Antibody binder design against the Klebsiella pneumoniae lipase secretion chaperone

The target is the lipase secretion chaperone of Klebsiella pneumoniae: MRTALVGAEATQRLETLDIQRNAWQQRVTGYLNQRDEVLHSNMSDNAKKQAIQQLRQQQISSSQEQLRLRTFETVHDQGGELP

The starting antibody Fv, numbered sequentially along each chain: VH: QVQLVQSGAEVKKPGSSVKVSCKASGGTILFLRISWVRQAPGQGLEWMGWIYKLLGKTNYAQKFQGRVIITADESSNTAYMELNSLKSEDTAVYYCAKYHRELIRGGGEHFLSYIDIWGQGTMVTVSS VL: DIVLTQTPLSLPVSLGDQASISCRSSQSLLLSDGSNYLHWYLQKPGQSPKLLIYKASNRASGVPDRFSGSGSGTDFTLKISRVEAEDLGVYFCSQADSSAITTFGAGTKLELK

The predicted pose of the binder on its target:
């Protein structure tokens, strides 16, 4: 029913946006999962910072994405649920 | 998709050492927990240890403590297993394998769940 | 170490038979998240092991639905509803966690009568 109201091209665009949002959510969830492991480890503070930096660079490639990520880190560290 | 490709078969004399390589593709070795498992001819699977380079951790089976060294090299994206003081009973196929990573919240000791990808195996024959 | 005891060690079958393989753990594998951390692998002749069932009852990608896993705590079962030739090989149960030793059952060889 949605296809008939929106049209094939608009429906395809909505599906593409959903795929992109889900891919971003999976990358962020995977990043935060390993970041928690690093933060809770017995490594030195400097070693933790280096490991998290490597993890960010591998999982989150652009400066815009890294800016978005800081909000997710804050929400996650406060025990909140991610959007 | 992660893939693990191991070095070729080796023939060794007793008392020597062997170092088997395991190159990862489709993933970064730094972020993987890599296990080594061996299988003697006609026998079952025997876990030797794992490495998790991101946390600087290794864990060795008691049987191999002091004889096995498991390492990983970020620049070549390769894990290694070195077994020293070889005996004829060390003749086996040696597998590297990676653990699946759970993406759910929980205690740290529950995050390593199961091996999901195995290398093709490396035959090591120890004979005089 | 957690000991996994598999029975039988050899299971002769005819194609089309049902098959049932048991794995008993020396300790409960049911963790606080409600999941049982017992896994099944199939090693076909001349191949490395491949994941078949994870966390007692979940089929790995590409595994046919004639395979099913069940059980909880210490007692686990792998069933094949209708054995096919590609199912022949050795079945291992296994357990692992982030701080413990990974262990394997001794294996069950599924072979033709």
């Amino acid at each position: 029913m949605r296809t008939a109201l929106v049209g094939a091209e608009a429906t395809q665009r909505l599906e593409t946006l959903d795929i992109q949002r889900n891919a971003w959510q999976q990358r962020v969830t995977g990043y935060l999962n390993q970041r928690d492991e690093v933060l809770h480890s017995n490594m030195s503070d400097n070693a933790k910072k280096q490991a998290i930096q490597q993890l960010r660079q591998q999982q989150i490639s652009s400066s815009q994405e890294q800016l978005r990520l800081r909000t997710f880190e804050t929400v996650h560290d406060q025990g909140g649920e991610l959007p | 998709q992660v893939q693990l490709v191991q070095s070729g078969a080796e023939v060794k004399k007793p008392g020597s050492s062997v170092k088997v390589s395991c190159k990862a593709s489709g993933g970064t070795i730094l972020f993987l927990r890599i296990s080594w498992v061996r299988q003697a001819p006609g026998q079952g699977l025997e876990w030797m240890g794992w490495i998790y380079k991101l946390l600087g951790k290794t864990n060795y089976a008691q049987k191999f403590q002091g004889r096995v060294i498991i390492t990983a090299d970020e620049s070549s994206n390769t894990a290694y297993m070195e077994l020293n003081s070889l005996k004829s009973e060390d003749t086996a196929v040696y597998y590297c394998a990676k653990y699946h990573r759970e993406l759910i919240r929980g205690g740290g000791e529950h995050f390593l769940s199961y091996i999901d990808i195995w290398g093709q195996g490396t035959m090591v024959t120890v004979s005089s | 170490d957690i000991v996994l005891t598999q029975t039988p060690l050899s299971l002769p079958v005819s194609l089309g038979d049902q098959a049932s393989i048991s794995c008993r753990s020396s300790q409960s594998l049911l963790l606080s998240d409600g999941s049982n951390y017992l896994h099944w692998y199939l090693q076909k002749p001349g191949q490395s092991p491949k994941l078949l069932i994870y966390k007692a009852s979940n089929r790995a990608s590409g595994v046919p639905d004639r395979f099913s896993g069940s059980g909880s705590g210490t007692d686990f079962t792998l069933k094949i509803s209708r054995v096919e030739a590609e199912d022949l090989g050795v079945y291992f149960c296994s357990q692992a966690d982030s701080s413990a030793i990974t262990t394997f059952g001794a294996g069950t060889k599924l072979e033709l009568k």

All structures and binding effects here are predictions from modelled interfaces, not measurements.

1. Problem: Heavy Phe31 rests on target Leu55 and Gln58, and its backbone hydrogen-bonds to target Gln34. Heavy Leu54 touches target Gln34, Val38 and Ala51, while heavy Leu55 touches target Glu37, Val38 and Met43. Rate heavy Phe31Leu, Leu54Phe and Leu55Ile together: helps, hurts, or neutral? Solution: Hurts, in the prediction, so the starting design remains the incumbent. The variant has no reliable placement on the target. All three side chains stay hydrophobic, which suggests that shape matters too.

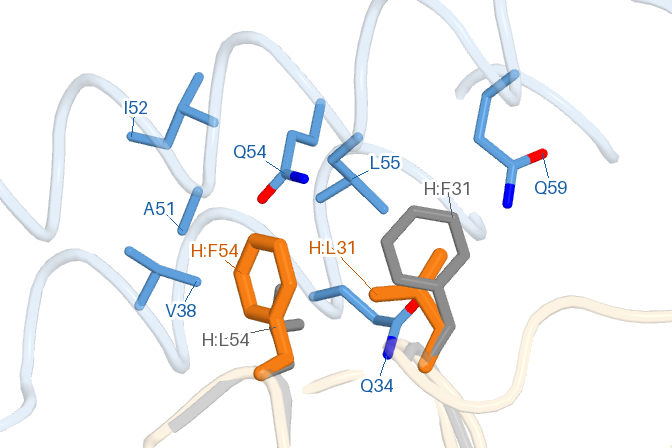
Heavy Phe31Leu and Leu54Phe, with old side chains gray and new ones orange, near target Gln34, Val38, Ala51 and Leu55 in blue. Throughout, dashed lines are the polar contacts of just the one model drawn; the text counts only contacts that most of the models share.

2. Problem: Heavy Leu55, in CDR-H2, lies against target Glu37, Val38 and Met43. How does heavy Leu55Glu rate as a modification to binding? Solution: Harmful, most likely, by the computed comparison, and the incumbent stays. No dependable pose emerges. In this arrangement, a carboxylate may lose hydrophobic contact and sit too near target Glu37.

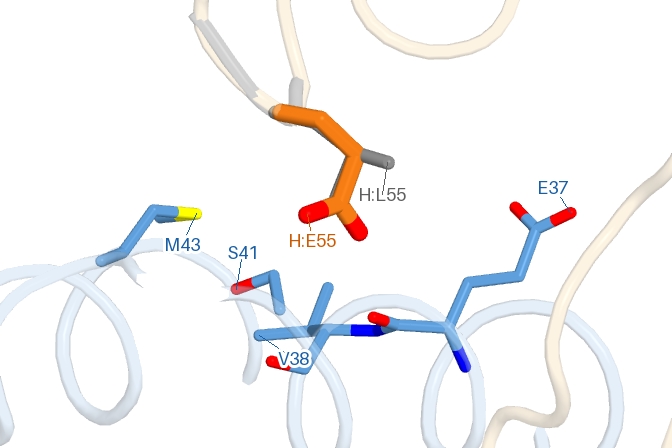
Heavy Leu55Glu beside target Glu37, Val38, Ser41 and Met43.

3. Problem: Heavy Phe31 leans on target Leu55 and Gln58, and heavy Leu54 on target Gln34, Val38 and Ala51. What is the impact of heavy Phe31Trp with Leu54Ile on binding strength? Solution: Predicted strength decreases, and both are dropped. The new contacts are uncertain. Either the larger ring or isoleucine's different branching could spoil the fit.

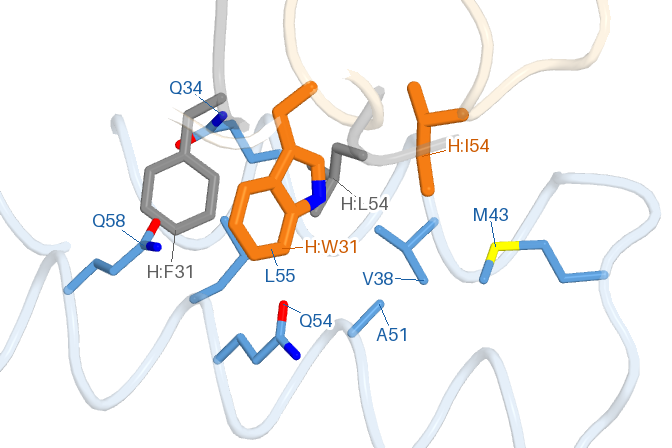
Heavy Phe31Trp and Leu54Ile among target Gln34, Val38, Ala51, Leu55 and Gln58.

4. Problem: Heavy Thr28 hydrogen-bonds to target Gln58, heavy Leu54 meets the patch around target Val38, and the backbone of heavy Glu102 bonds to target Asn33. May I ask whether heavy Thr28Ile, Leu54Phe and Glu102Pro are bad news for binding? Solution: Yes, the prediction is bad news, and the incumbent holds. No trustworthy pose results. Isoleucine lacks a hydroxyl, phenylalanine adds bulk and proline constrains the CDR-H3 backbone, so any of them might be responsible.

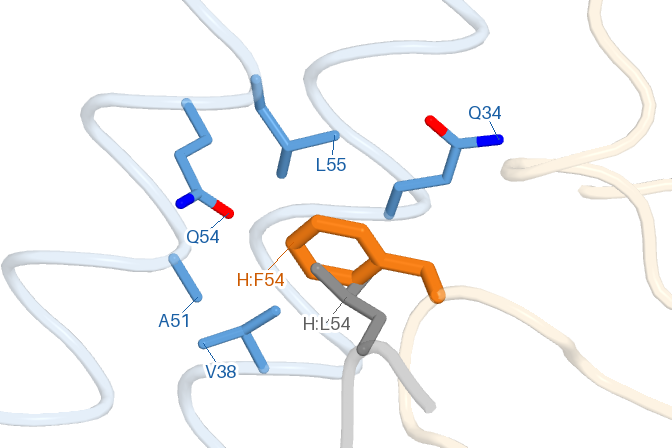
Heavy Leu54Phe near target Gln34, Val38 and Ala51.

5. Problem: Heavy Thr28 and Phe31, in CDR-H1, both contact target Gln58, while heavy Tyr52 hydrogen-bonds to target Gln34 and Glu37. Is the variant with heavy Thr28Lys, Phe31Tyr and Tyr52Ile going to bind worse? Solution: Yes, it is expected to, and it is set aside. Its position on the target is unclear. Losing the hydroxyls at heavy 28 and 52 is one plausible cost.

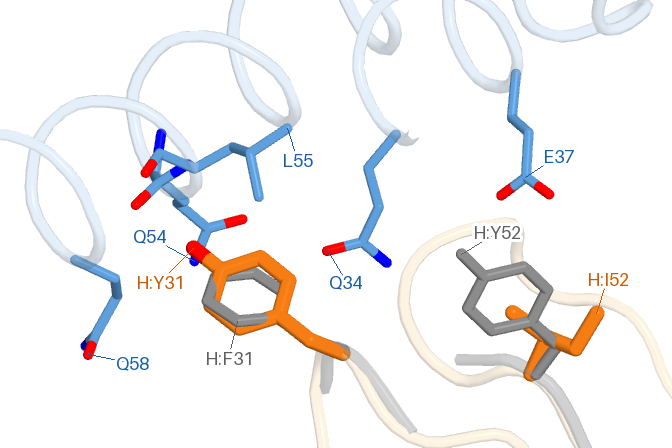
Heavy Phe31Tyr and Tyr52Ile with target Gln34, Glu37, Leu55 and Gln58.

6. Problem: Heavy Leu30 touches target Gln54, heavy Tyr52 bonds to target Gln34 and Glu37, and heavy Leu54 covers target Gln34, Val38 and Ala51. Are heavy Leu30Ile, Tyr52Arg and Leu54Phe predicted to strengthen or weaken binding? Solution: Predicted to weaken it, with no settled pose, so none is kept. Every set containing heavy Leu54Phe has lost ground, hinting at crowding, although that replacement is never isolated.

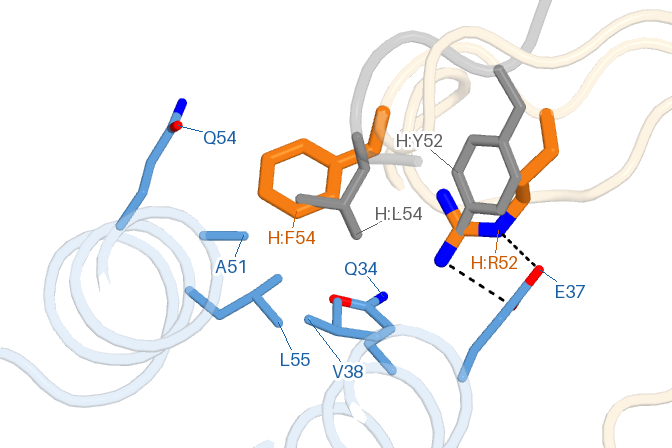
Heavy Leu54Phe and Tyr52Arg beside target Gln34, Glu37, Val38 and Ala51.

7. Problem: Heavy Phe31 and Leu54 cover a helical surface that includes target Val38, Ala51 and Leu55. Rate heavy Phe31Glu with Leu54Pro: helps, hurts, or neutral? Solution: Hurts, as modelled, and the incumbent stands. The contacts cannot be read reliably. A charge probably suits this nonpolar patch poorly, and proline may distort CDR-H2.

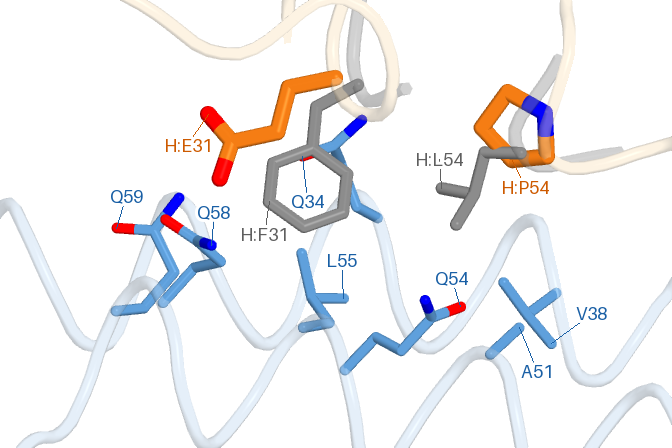
Heavy Phe31Glu and Leu54Pro near target Gln34, Val38, Ala51 and Leu55.

8. Problem: Heavy Thr28 makes a hydrogen bond to target Gln58. How would you rate heavy Thr28Ser? Solution: Most likely harmful to predicted binding, so threonine stays. The variant cannot be placed with confidence. Serine retains the hydroxyl, so threonine's methyl group may help orient that bond or shape the loop.

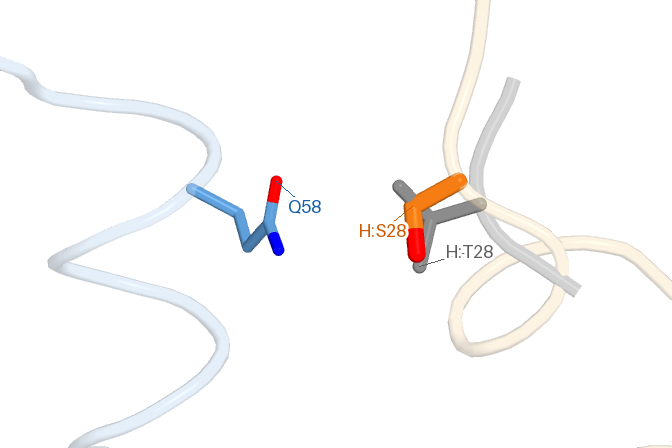
Heavy Thr28Ser beside target Gln58.

9. Problem: Heavy Glu109 and Leu112, in CDR-H3, make no lasting contact with the target. What impact do heavy Glu109Arg and Leu112Ile have on binding strength? Solution: Computed strength increases, and this variant becomes the incumbent. Heavy Arg109 lies against target His40 and hydrogen-bonds to it, while heavy Ile112 finds no steady partner. The pose also shifts. Heavy Arg33 gains a salt bridge to target Glu37, heavy Leu54 reaches target Met43 and leaves target Gln34, and heavy Leu55 meets target Ser41. Heavy Tyr52 loses its bonds to target Gln34 and Glu37. Reversing a negative charge plausibly suits a helix bearing target Asp36 and Glu37, but the gain belongs to the pair of replacements.

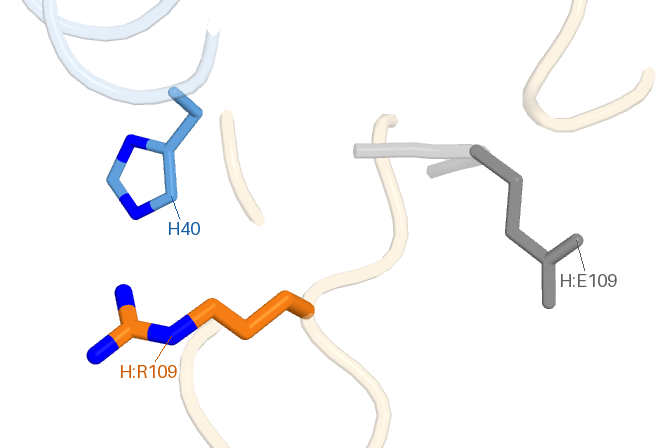
Heavy Glu109Arg with target His40.

10. Problem: Heavy Lys57, in CDR-H2, has no stable partner on the target. If you don't mind my asking, is heavy Lys57Thr bad news for binding? Solution: No, the prediction is neither good nor bad, and the incumbent keeps lysine. Threonine makes no regular contact either, which probably explains the indifference.

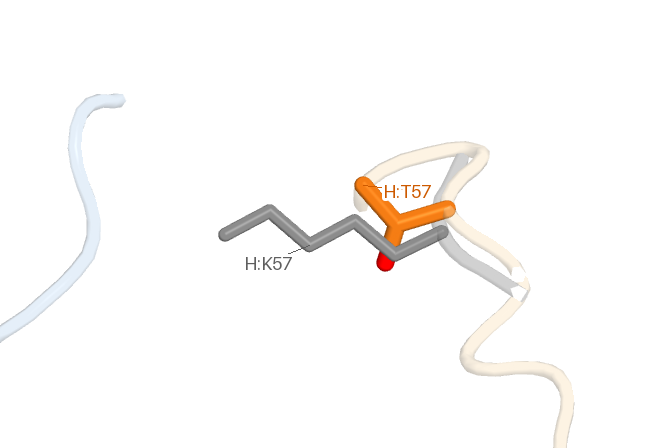
Heavy Lys57Thr, with no target residue close enough to draw.

11. Problem: Heavy Leu54 now rests on target Met43. Is the heavy Leu54Val variant going to bind worse? Solution: No, it is predicted to bind better, and it takes over as incumbent. Valine only grazes target Met43 and Ala51, while heavy Tyr52 recovers its hydrogen bond to target Glu37. The shorter side chain may give its neighbours room to settle.

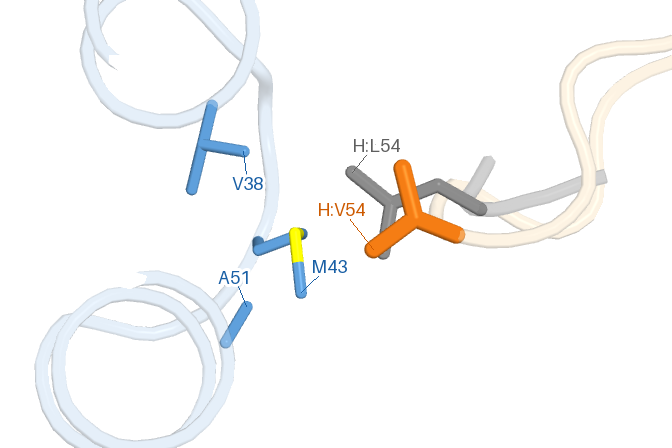
Heavy Leu54Val near target Val38, Met43 and Ala51.

12. Problem: Heavy Arg109 touches and hydrogen-bonds to target His40, and heavy Phe111 lies across target Asp36, Glu37 and His40. Do heavy Arg109Tyr and Phe111Tyr strengthen or weaken predicted binding? Solution: They are predicted to weaken it greatly and are discarded. No credible pose remains. Removing a positive charge near this acidic stretch may be costly, as may pushing a hydroxyl into the ring's contact site.

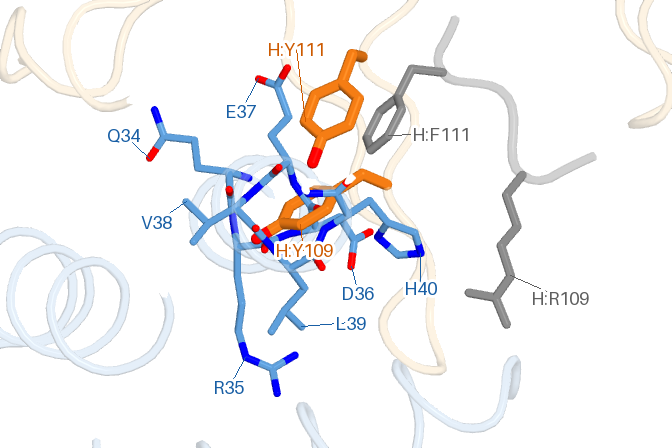
Heavy Arg109Tyr and Phe111Tyr beside target Asp36, Glu37 and His40.

13. Problem: Light Ala100, in CDR-L3, has no persistent target contact. Rate light Ala100Gly: helps, hurts, or neutral? Solution: Hurts badly in the prediction, leaving the pose undetermined, so alanine stays. The contacts do not explain this. Glycine's flexibility might loosen a loop that supports the binding surface.

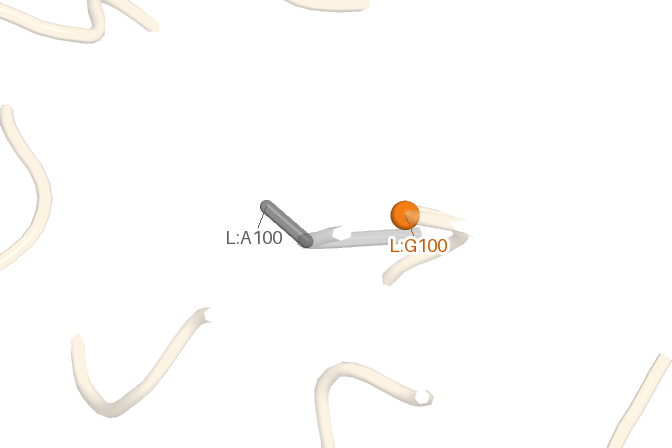
Light Ala100Gly, with no target residue within drawing range.

14. Problem: Heavy Arg109 sits against target His40 and hydrogen-bonds to it. How does heavy Arg109Tyr rate on its own? Solution: Very harmful to modelled binding, most likely, and the incumbent is unchanged. New contacts cannot be assigned, but a large loss evidently needs no change at heavy 111. Tyrosine seems unable to stand in for arginine's charge or flexible reach.

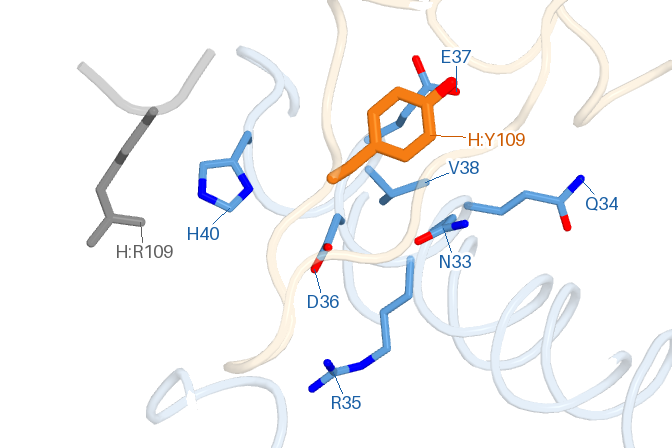
Heavy Arg109Tyr near target Asp36, Glu37 and His40.

15. Problem: Heavy Leu30 only brushes target Gln54, heavy Leu55 rests on target Ser41 and Met43, and light Tyr37, in CDR-L1, has no regular target contact. What is the impact of heavy Leu30Arg, heavy Leu55Glu and light Tyr37Ser on binding strength? Solution: Predicted strength increases, and all three enter the incumbent. Heavy Arg30 hydrogen-bonds to target Gln54. Heavy Glu55 keeps leucine's contacts and bonds to the backbone of target Asn42, while light Ser37 has no steady partner. Heavy Phe31 gains contact with target Val38, heavy Val54 settles against target Met43, and heavy Tyr52 trades its bond to target Glu37 for one to the backbone of target Val38. Heavy Leu55Glu loses ground alone in step 2, so the shifted pose may now offer it a better site on the target's loop, or the accompanying replacements may outweigh its cost.

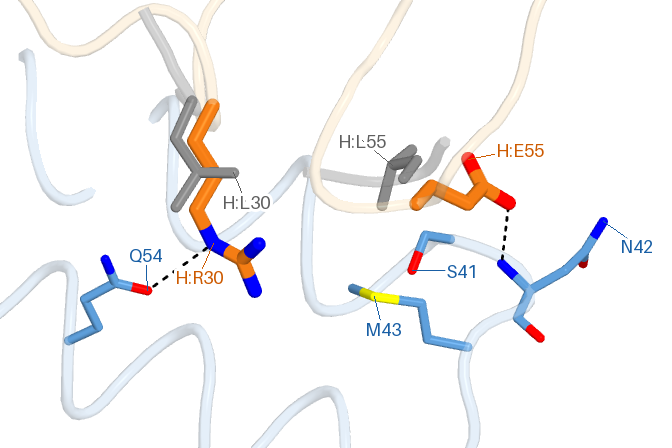
Heavy Leu55Glu and Leu30Arg with target Ser41, Asn42, Met43 and Gln54.

16. Problem: Heavy Glu55 touches target Ser41 and Met43 and bonds to the backbone of target Asn42. May I ask whether heavy Glu55Tyr is bad news for binding? Solution: Yes, the prediction is very bad news, and glutamate stays. The variant finds no convincing pose. A bulky ring may fit this loop less well than leucine or glutamate, and it probably forfeits the backbone bond.

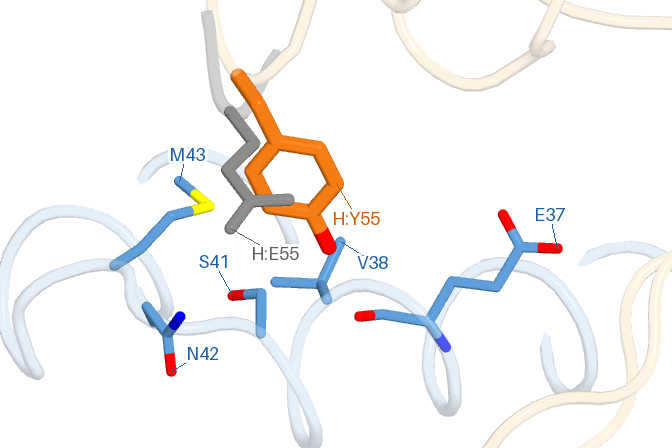
Heavy Glu55Tyr beside target Ser41, Asn42 and Met43.

The best design is the incumbent from step 15, carrying heavy Leu30Arg, Leu54Val, Leu55Glu, Glu109Arg and Leu112Ile, plus light Tyr37Ser. It is predicted to bind far better than the start, with moderate confidence in the modelled interface.

Its sequence: VH: QVQLVQSGAEVKKPGSSVKVSCKASGGTIRFLRISWVRQAPGQGLEWMGWIYKVEGKTNYAQKFQGRVIITADESSNTAYMELNSLKSEDTAVYYCAKYHRELIRGGGRHFISYIDIWGQGTMVTVSS VL: DIVLTQTPLSLPVSLGDQASISCRSSQSLLLSDGSNSLHWYLQKPGQSPKLLIYKASNRASGVPDRFSGSGSGTDFTLKISRVEAEDLGVYFCSQADSSAITTFGAGTKLELK

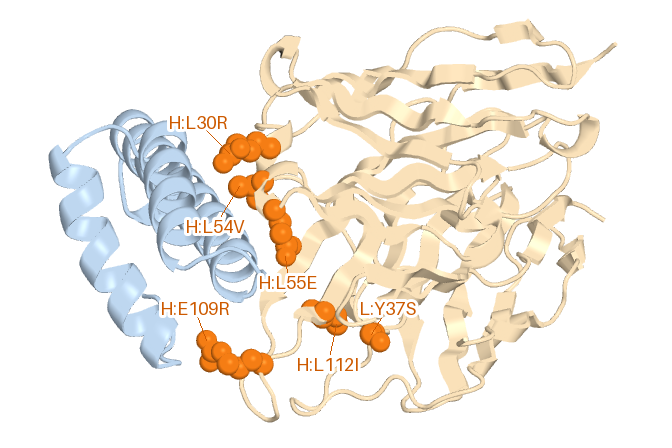
The whole final complex, with the target pale blue, the binder pale orange and side chains that differ from the start as orange spheres.

The predictions favor positive charge facing the helix that bears target Asp36, Glu37 and His40. Heavy Arg33 and Arg101 form salt bridges with target Glu37, while heavy Arg105 pairs with target Asp36 and hydrogen-bonds to target His76. Heavy Arg109 and the hydrophobic heavy Leu103 and Phe111 gather around target His40. Of these, only arginine at heavy 109 is supported by a single replacement.

Around target Val38, Met43, Ala51 and Leu55, the favored design offers nonpolar contact through phenylalanine at heavy 31 and a compact valine at heavy 54. Hydrogen-bonding side chains ring that patch: heavy Thr28 and Arg30 reach target Gln58 and Gln54, and heavy Tyr52 and Glu55 reach the backbone of target Val38 and Asn42.

The predictions disfavor tyrosine at heavy 55 or 109, serine at heavy 28 and glycine at light 100, and, less certainly, phenylalanine at heavy 54 or replacing heavy Phe31. They accept glutamate at heavy 55 only in the later design, so a replacement is best judged together with its pose and its neighbours.